# Edits to a nanobody modelled against HisJ

The target was HisJ, the periplasmic histidine-binding protein of a bacterial histidine ABC transporter.

Target sequence: MKIIKSIIAAAVLSAAAMSTAQAELRLGLDSAPYEPFYARTAGGEWKGFEIEVGEALCKAMNEECVWVPIAWDGIIPALTSNKIDAIVASMSITEERMKTIDFSNKYYNTPAALIAPKASEIKSLDDLKGKTVGVQVSTTHANFAEAKIPGATVKTYQDFNEHNQDLFAGRVDAIVADSLALEPFLKSKEGEGMEVKLTLKDEAIFGLGVGAGVRKADTELKDKFNKAIAQILEDGTYDEIAKKYFAFDIYGGAN

Starting nanobody, numbered sequentially rather than by an antibody scheme: QVQLVESGGGLVQAGGSLRLSCAASRRTGNIIFMAWFRQAPGKEREFVAKIFSRTGRTTYGDSVKGRFTISRDKGKNTVYLQMDSLKPEDTAVYYCAALVLKDSSGIFSLKLYWGQGTQVTVSS

Folding the sequences together gives this model.
Amino acid sequence: MKIIKSIIAAAVLSAAAMSTAQAELRLGLDSAPYEPFYARTAGGEWKGFEIEVGEALCKAMNEECVWVPIAWDGIIPALTSNKIDAIVASMSITEERMKTIDFSNKYYNTPAALIAPKASEIKSLDDLKGKTVGVQVSTTHANFAEAKIPGATVKTYQDFNEHNQDLFAGRVDAIVADSLALEPFLKSKEGEGMEVKLTLKDEAIFGLGVGAGVRKADTELKDKFNKAIAQILEDGTYDEIAKKYFAFDIYGGAN
Amino acid sequence: QVQLVESGGGLVQAGGSLRLSCAASRRTGNIIFMAWFRQAPGKEREFVAKIFSRTGRTTYGDSVKGRFTISRDKGKNTVYLQMDSLKPEDTAVYYCAALVLKDSSGIFSLKLYWGQGTQVTVSS
């Protein structure tokens, strides 16, 4: 009887320990740098606005999180094949993506822009006829360029920074991307000759803001993200993070 | 569904003051914050001030810090924007907004609601 009582007590303690240990939540992001939202430091640590918000959300959810770098065009397949648990990567909420995955509510806005050399004479989308426009593959910006810039050659890039480099080198005539992600390039030496030519709006293509991507069946995780977003907005954590990166309210007024 | 009604706009000389009001009628869900935005002709909508419902914490846009004060009544259904030391560049349509956390069958959503706006004109 004493041995059976000791075995039962050990089993209960083991179950309690296992019930308090949680698997890490795997957060996917683009493997390429995407400043000011996410990049690696020289020491290999993750930094940026998306990183700090994602970590604050994990803290609010009481989750231990790890960042998983994935090439952008494989990030939704990685979610649906259970290689990651969520996409926390400046991904716009769109109806097209919601055919395959689900999203948390938005936690910031990223407007779209077309940039080109200052010397270029681009004043409307019609001026892009016969031009080459660079975009990142599997983005809303690629969809916009294909749908709304007829007569342009659309050149796709795996990596956000590759199209910036090709614009600098003159291998493309313009770029369509998130305006805030383009700001570090525009402030760099390579970007000195470049400027925003157009601010782009198309709610159907660009979506209603950035959200955390989740599997459709994972309604519990979706709910945890939504509660965490509300919590960090209300308690001031979101604003303390955002003021490090932006002089304006990035949560935004659109939707 | 939340309805927001602004009032208190008008014409004022530079250096003067105005007080805007925004009443939230019929609350459905938790209001996280109420806010003021403004839009001048030919410009993008600009954040002015917000006040968080639970804590009363406030934040301000850089262009209005020290001149504008957001506050609320005791019932938390009405917010105010006290605008002092007004400048011609404060001329805009001022919009009230409310961020609401809704619970729809265990699915939480955040939605930003807007008023119709009230004109403020500051003459030099």

All structures and binding effects described here are computed estimates that have not been confirmed by experiment.

## I32P

The binding outlook for I32P was likely strongly negative. In the starting design, the first baseline, binder Ile32 in CDR1 lay against Glu234 on a target helix. With proline, no reliable bound arrangement emerged. Proline has less reach and restricts the backbone, either of which may have disturbed the loop.

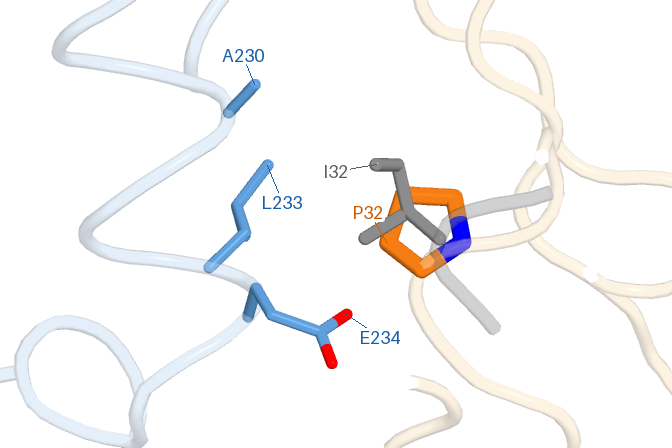
I32P beside target Ala230, Leu233 and Glu234, with the old side chain gray, the new one orange and target residues blue. Throughout, dashed lines are the polar contacts of just the one model drawn; the text follows the consensus of the predictions, so the two can differ.

## R57S

With R57S, the complex was predicted to form much less readily. Binder Arg57 in CDR2 had formed a salt bridge with target Asp239 and a hydrogen bond to the target's Leu233 backbone. The serine design could not be placed with confidence, plausibly because a short, neutral side chain could replace neither link.

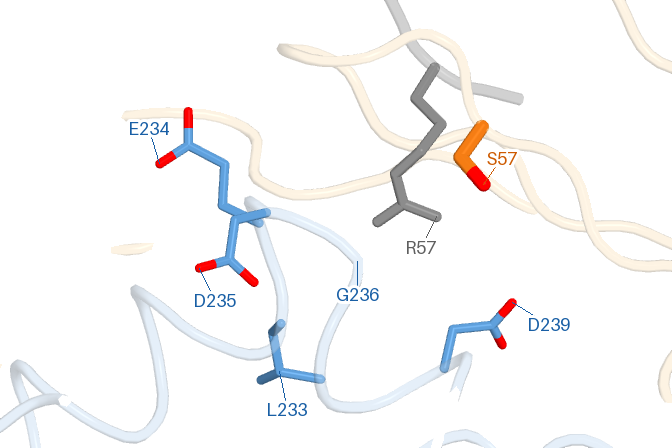
R57S with target Leu233, Glu234, Gly236 and Asp239.

## L99F

L99F was a heavy loser for predicted binding. Binder Leu99 in CDR3 had rested on Tyr251 in a target loop, and phenylalanine left the docking uncertain. Although aromatic rings often pair well, this space may have been too tight for a second ring.

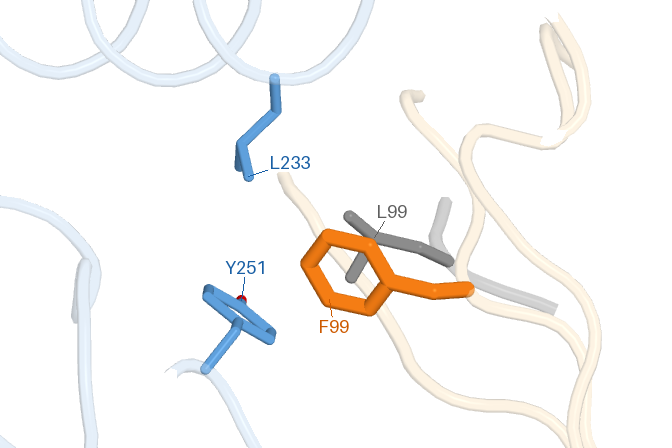
L99F near target Leu233 and Tyr251.

## F108S

For F108S, the binding outlook was likely neutral. Binder Phe108 in CDR3 had touched target Lys227 and hydrogen-bonded through its backbone to target Asn226. Serine kept both contacts and added backbone and side-chain hydrogen bonds to target Asp223. The ring thus appeared dispensable, but the baseline was unchanged.

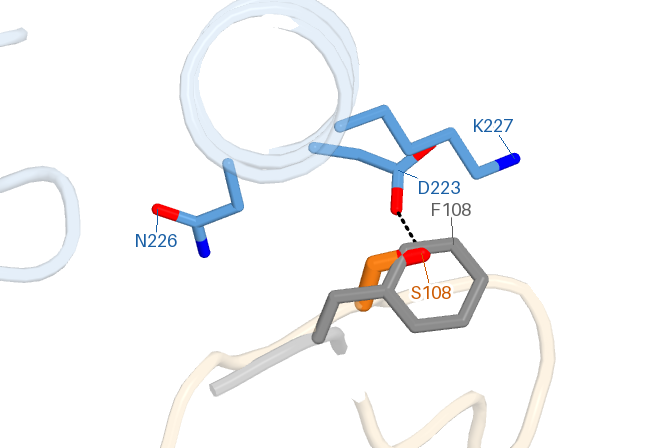
F108S with target Asp223, Asn226 and Lys227.

## R57G and L99I

After R57G and L99I, the complex was expected to form far less readily, and no dependable pose was found. Glycine removed the binder side chain that had reached target Leu233 and Asp239, while isoleucine reshaped the one against target Tyr251. Given the R57S result, losing arginine may have sufficed, leaving the effect of L99I unknown.

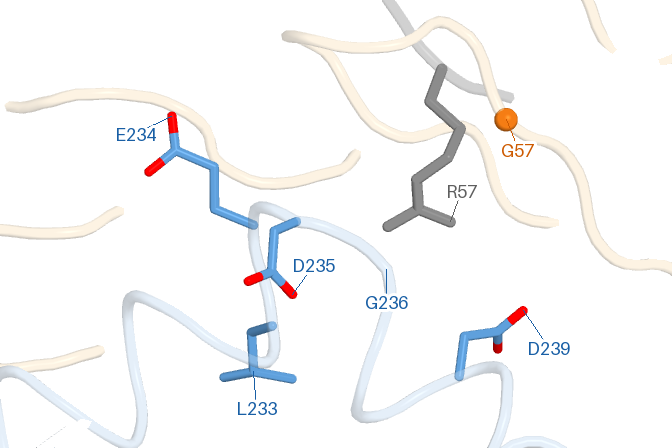
R57G with target Leu233, Glu234, Gly236 and Asp239.

## S109D

S109D was neutral for predicted binding. Binder Ser109 in CDR3 had only grazed Asn105 in a target loop, whereas aspartate hydrogen-bonded to it. Meanwhile, binder Leu101 lost its contact with target Ala230. The gain and loss may have cancelled, and the edit was not kept.

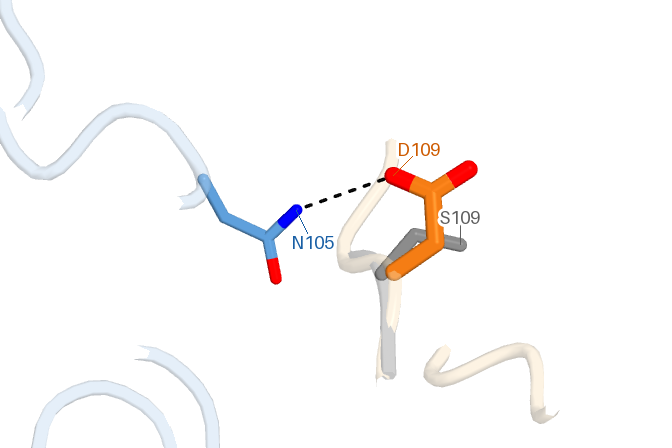
S109D beside target Asn105.

## F52L and L101Y

Together, F52L and L101Y had a likely positive binding outlook, and this design became the baseline. Binder Phe52 in CDR2 had packed against target Leu233 and Glu234, which leucine only brushed. In CDR3, Tyr101 made no lasting contact where Leu101 had met target Ala230.

The gains lay elsewhere. Binder Arg57 traded its salt bridge with target Asp239 for one with Glu240 and hydrogen-bonded to the Gly236 backbone, while binder Phe108 settled against target Asn226. This rearrangement may explain the improvement, which could not be assigned to either edit alone.

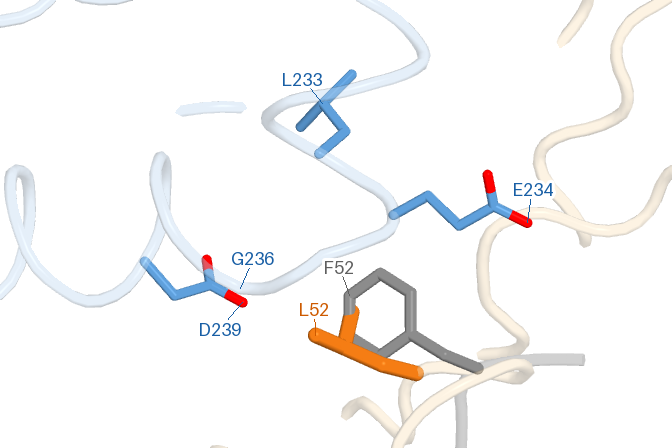
F52L with target Leu233, Glu234, Gly236 and Asp239.

## F33I

With F33I, the complex was predicted to form much less readily. Binder Phe33 in CDR1 had leaned on target Tyr251, and the isoleucine design had no convincing bound position. Hydrophobicity alone was apparently insufficient here, perhaps because a broad, flat ring fitted the tyrosine better.

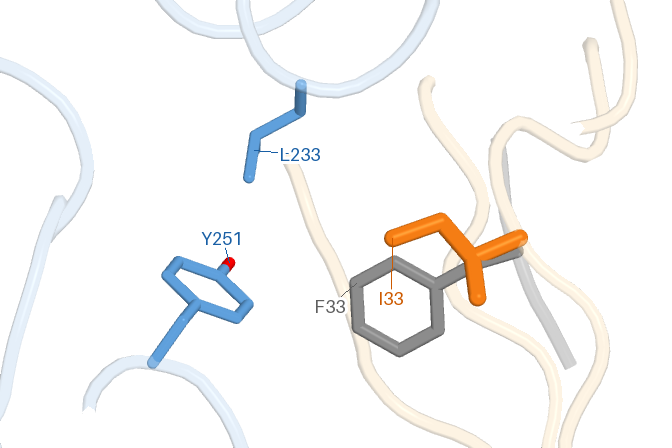
F33I near target Leu233 and Tyr251.

## F108E

F108E was a winner for predicted binding and was carried forward. Binder Phe108 had packed on target Asn226, Lys227 and Ala230, with backbone hydrogen bonds to Asp223 and Asn226. Glutamate gave these up and merely skimmed target Asn105.

Other binder residues engaged instead: Tyr101 met target Ala230, Asp103 formed a salt bridge with Lys227, and Ser109 hydrogen-bonded to Asn105, although Ile32 left Ala230. Since serine at position 108 had brought no gain, ring removal alone seemed an incomplete explanation. Glutamate, which favors solvent exposure, may have helped CDR3 settle differently.

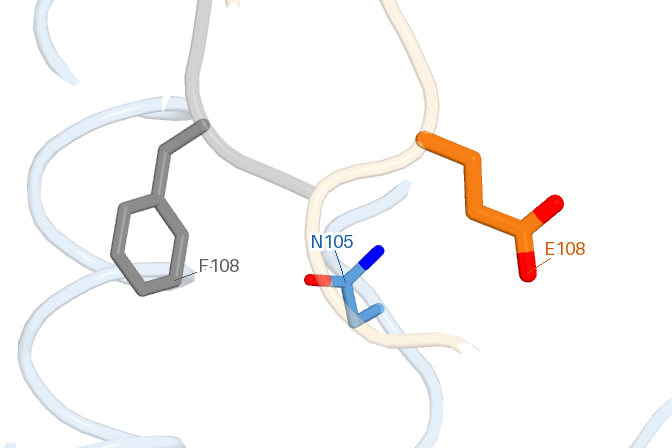
F108E near target Asn105, with the old binder laid onto the new pose.

## F33Y and R54K

The binding outlook for F33Y with R54K was likely positive, and both entered the baseline. Binder Tyr33 only lightly touched target Asp249 and Tyr251, where phenylalanine had packed on Tyr251. In CDR2, Lys54 still lay against target Glu234 but lacked arginine's salt bridge. The bridge from binder Asp103 to target Lys227 also disappeared. These contacts did not explain the gain, and neither edit was tested alone.

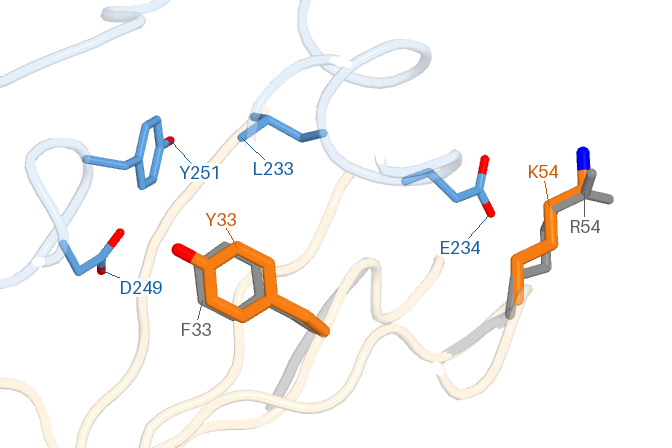
R54K and F33Y with target Leu233, Glu234, Asp249 and Tyr251.

## I32H and T55D

After I32H and T55D, the complex was expected to form far less readily, and its geometry became uncertain. Binder Ile32 had packed on target Leu233 and Glu234, while Thr55 in CDR2 sat at the fringe of target Glu234 and Asp235. A polar ring may have fitted poorly at position 32, or aspartate may have been repelled by the acidic pair.

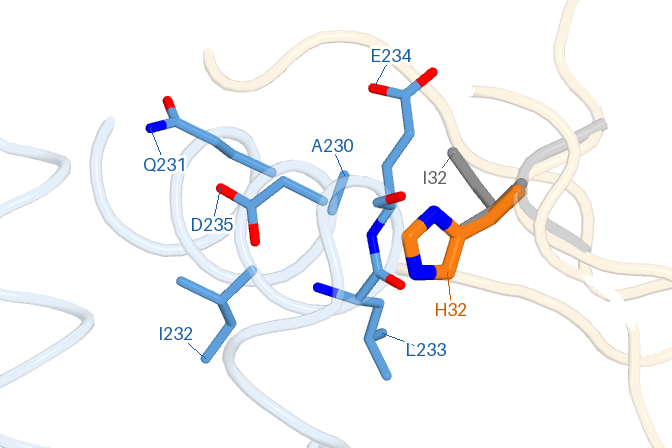
I32H near target Ala230, Leu233, Glu234 and Asp235, with the variant laid onto the earlier design's pose.

## I32F

I32F lost heavily in predicted binding. In place of binder Ile32 against target Leu233 and Glu234, phenylalanine yielded no trustworthy pose. Because the side chain remained hydrophobic, the result suggested, as proline had, that this position was sensitive to shape.

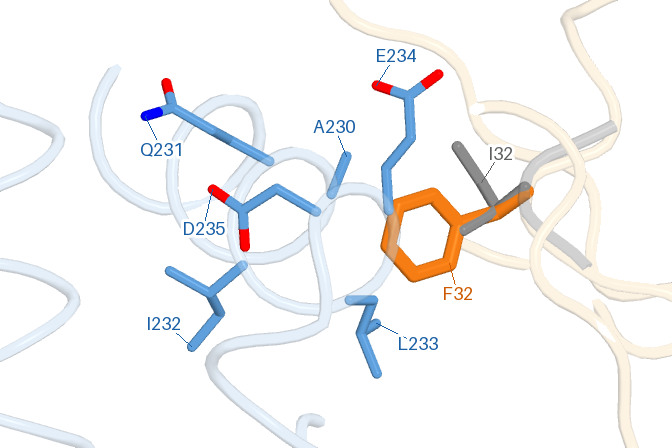
I32F near target Ala230, Leu233, Glu234 and Asp235, with the variant laid onto the earlier design's pose.

## Y101P

For Y101P, the binding outlook was likely strongly negative. Binder Tyr101 had covered target Ala230, whereas proline held no persistent contact. Binder Glu108 gained a backbone hydrogen bond to target Asn105, but Leu110 lost its packing there, and binder Asn30 lost its hydrogen bond to target Glu234. Proline may have distorted CDR3 and shifted the wider interface.

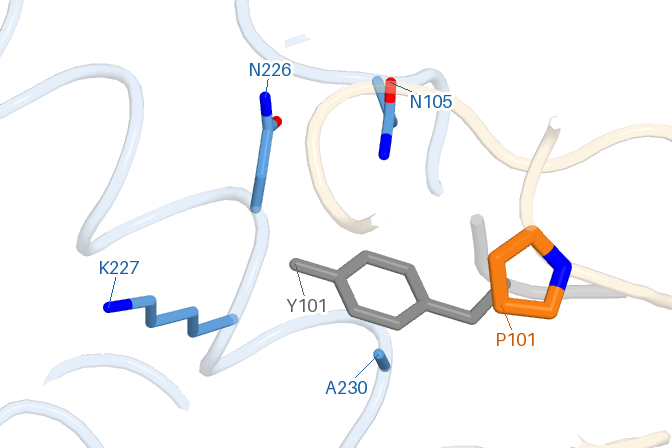
Y101P with target Asn105, Asn226, Lys227 and Ala230.

## N30L and I32M

With N30L and I32M, the complex was predicted to form much less readily. Binder Asn30 in CDR1 had hydrogen-bonded to target Glu234, which a leucine side chain cannot do, and Leu30 found no stable partner. Binder Met32 kept the Glu234 contact but met target Ala230 instead of Leu233. Either change could have caused the decline.

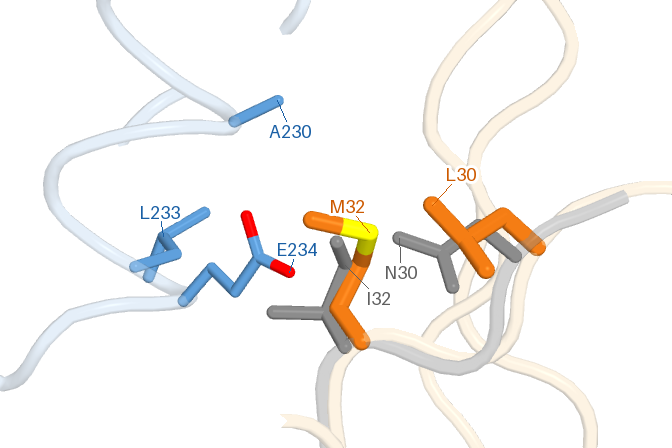
I32M and N30L with target Ala230, Leu233 and Glu234.

## I107R

I107R came out neutral for predicted binding and was not adopted. Binder Ile107 in CDR3 had no consistent target contact. The longer arginine reached target Met98 but formed no salt bridge, and this peripheral touch apparently added little.

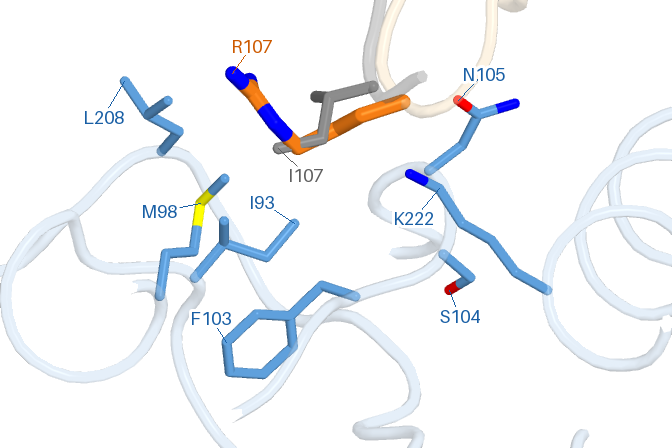
I107R with target Met98 and nearby residues, including Phe103, Asn105 and Lys222.

## L112E

The binding outlook for L112E was likely positive, making this design the baseline. Binder Leu112 in CDR3 had scarcely reached target Gly252. Glutamate packed against it and hydrogen-bonded to the Gly253 backbone. Glycines leave the backbone accessible, which probably suited a polar partner. Binder Tyr33 also gained packing on target Tyr251, as did binder Leu110 on target Ile229.

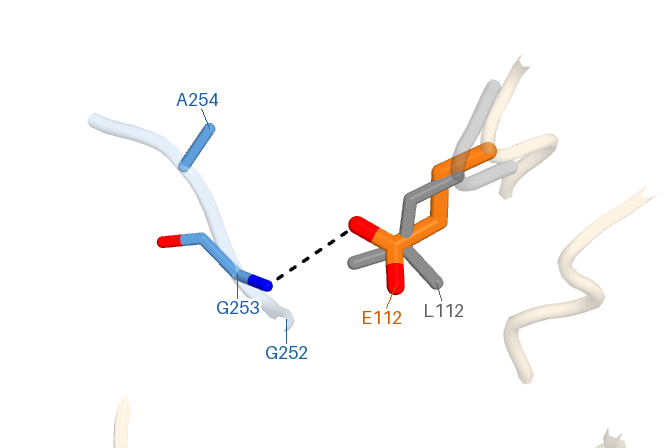
L112E with target Gly252, Gly253 and Ala254.

## Y33S

After Y33S, the complex was expected to form far less readily. Binder Tyr33 had lain against target Tyr251, while serine made no sustained contact. Binder Asn30 lost its hydrogen bond to target Glu234, and binder Tyr101 came away from target Lys227. A new salt bridge from binder Glu112 to target Lys106 did not compensate. Together with F33I, this pointed to a need for an aromatic ring.

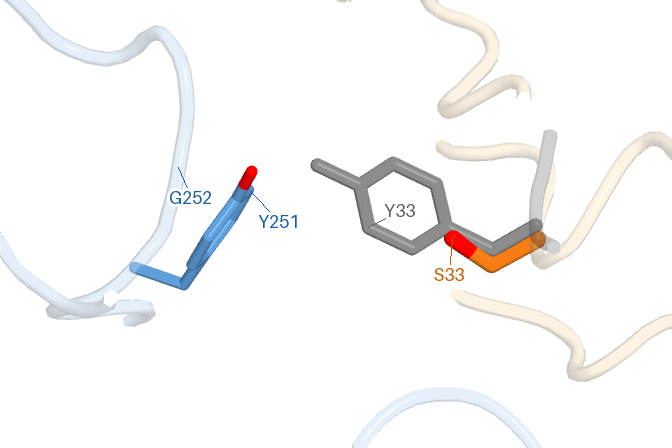
Y33S near target Tyr251 and Gly252.

## Final design

The best design carried F33Y, F52L, R54K, L101Y, F108E and L112E. Its interface was modelled with confidence, and its predicted binding was far better than that of the starting nanobody.

Final sequence: QVQLVESGGGLVQAGGSLRLSCAASRRTGNIIYMAWFRQAPGKEREFVAKILSKTGRTTYGDSVKGRFTISRDKGKNTVYLQMDSLKPEDTAVYYCAALVYKDSSGIESLKEYWGQGTQVTVSS

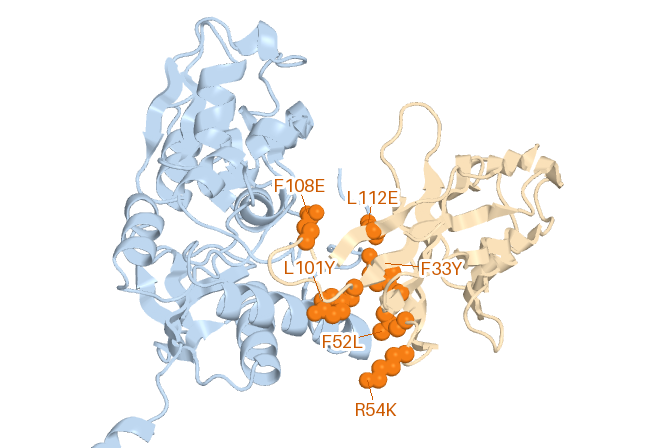
The whole final complex, with the target pale blue, the binder pale orange and side chains that differ from the start as orange spheres.

## What the predictions favored against HisJ

Along the target helix from Lys227 to Glu234, the predictions favored packing by binder Ile32, Tyr101 and Leu110, flanked by hydrogen bonds from binder Asn30 to target Glu234 and from binder Ser109 and the Leu110 backbone to target Asn105. At target Tyr251, they favored leucine at binder position 99 and an aromatic ring at 33. The neighboring target Gly252 and Gly253 suited binder Glu112, alongside framework Phe37 and Trp114.

The target's acidic residues were best met by long, basic side chains, with binder Lys50 bridging to Asp239 and Asp249, and binder Arg57 to Glu240. Binder position 108 needed no ring and did best as glutamate.

The predictions argued against shortening binder Arg57, removing the ring at 33, putting phenylalanine at 99 or placing proline at 32 or 101. Every design that replaced Ile32 fared much worse, although two carried a second edit. Adding a contact at position 107 or 109 did not by itself improve predicted binding.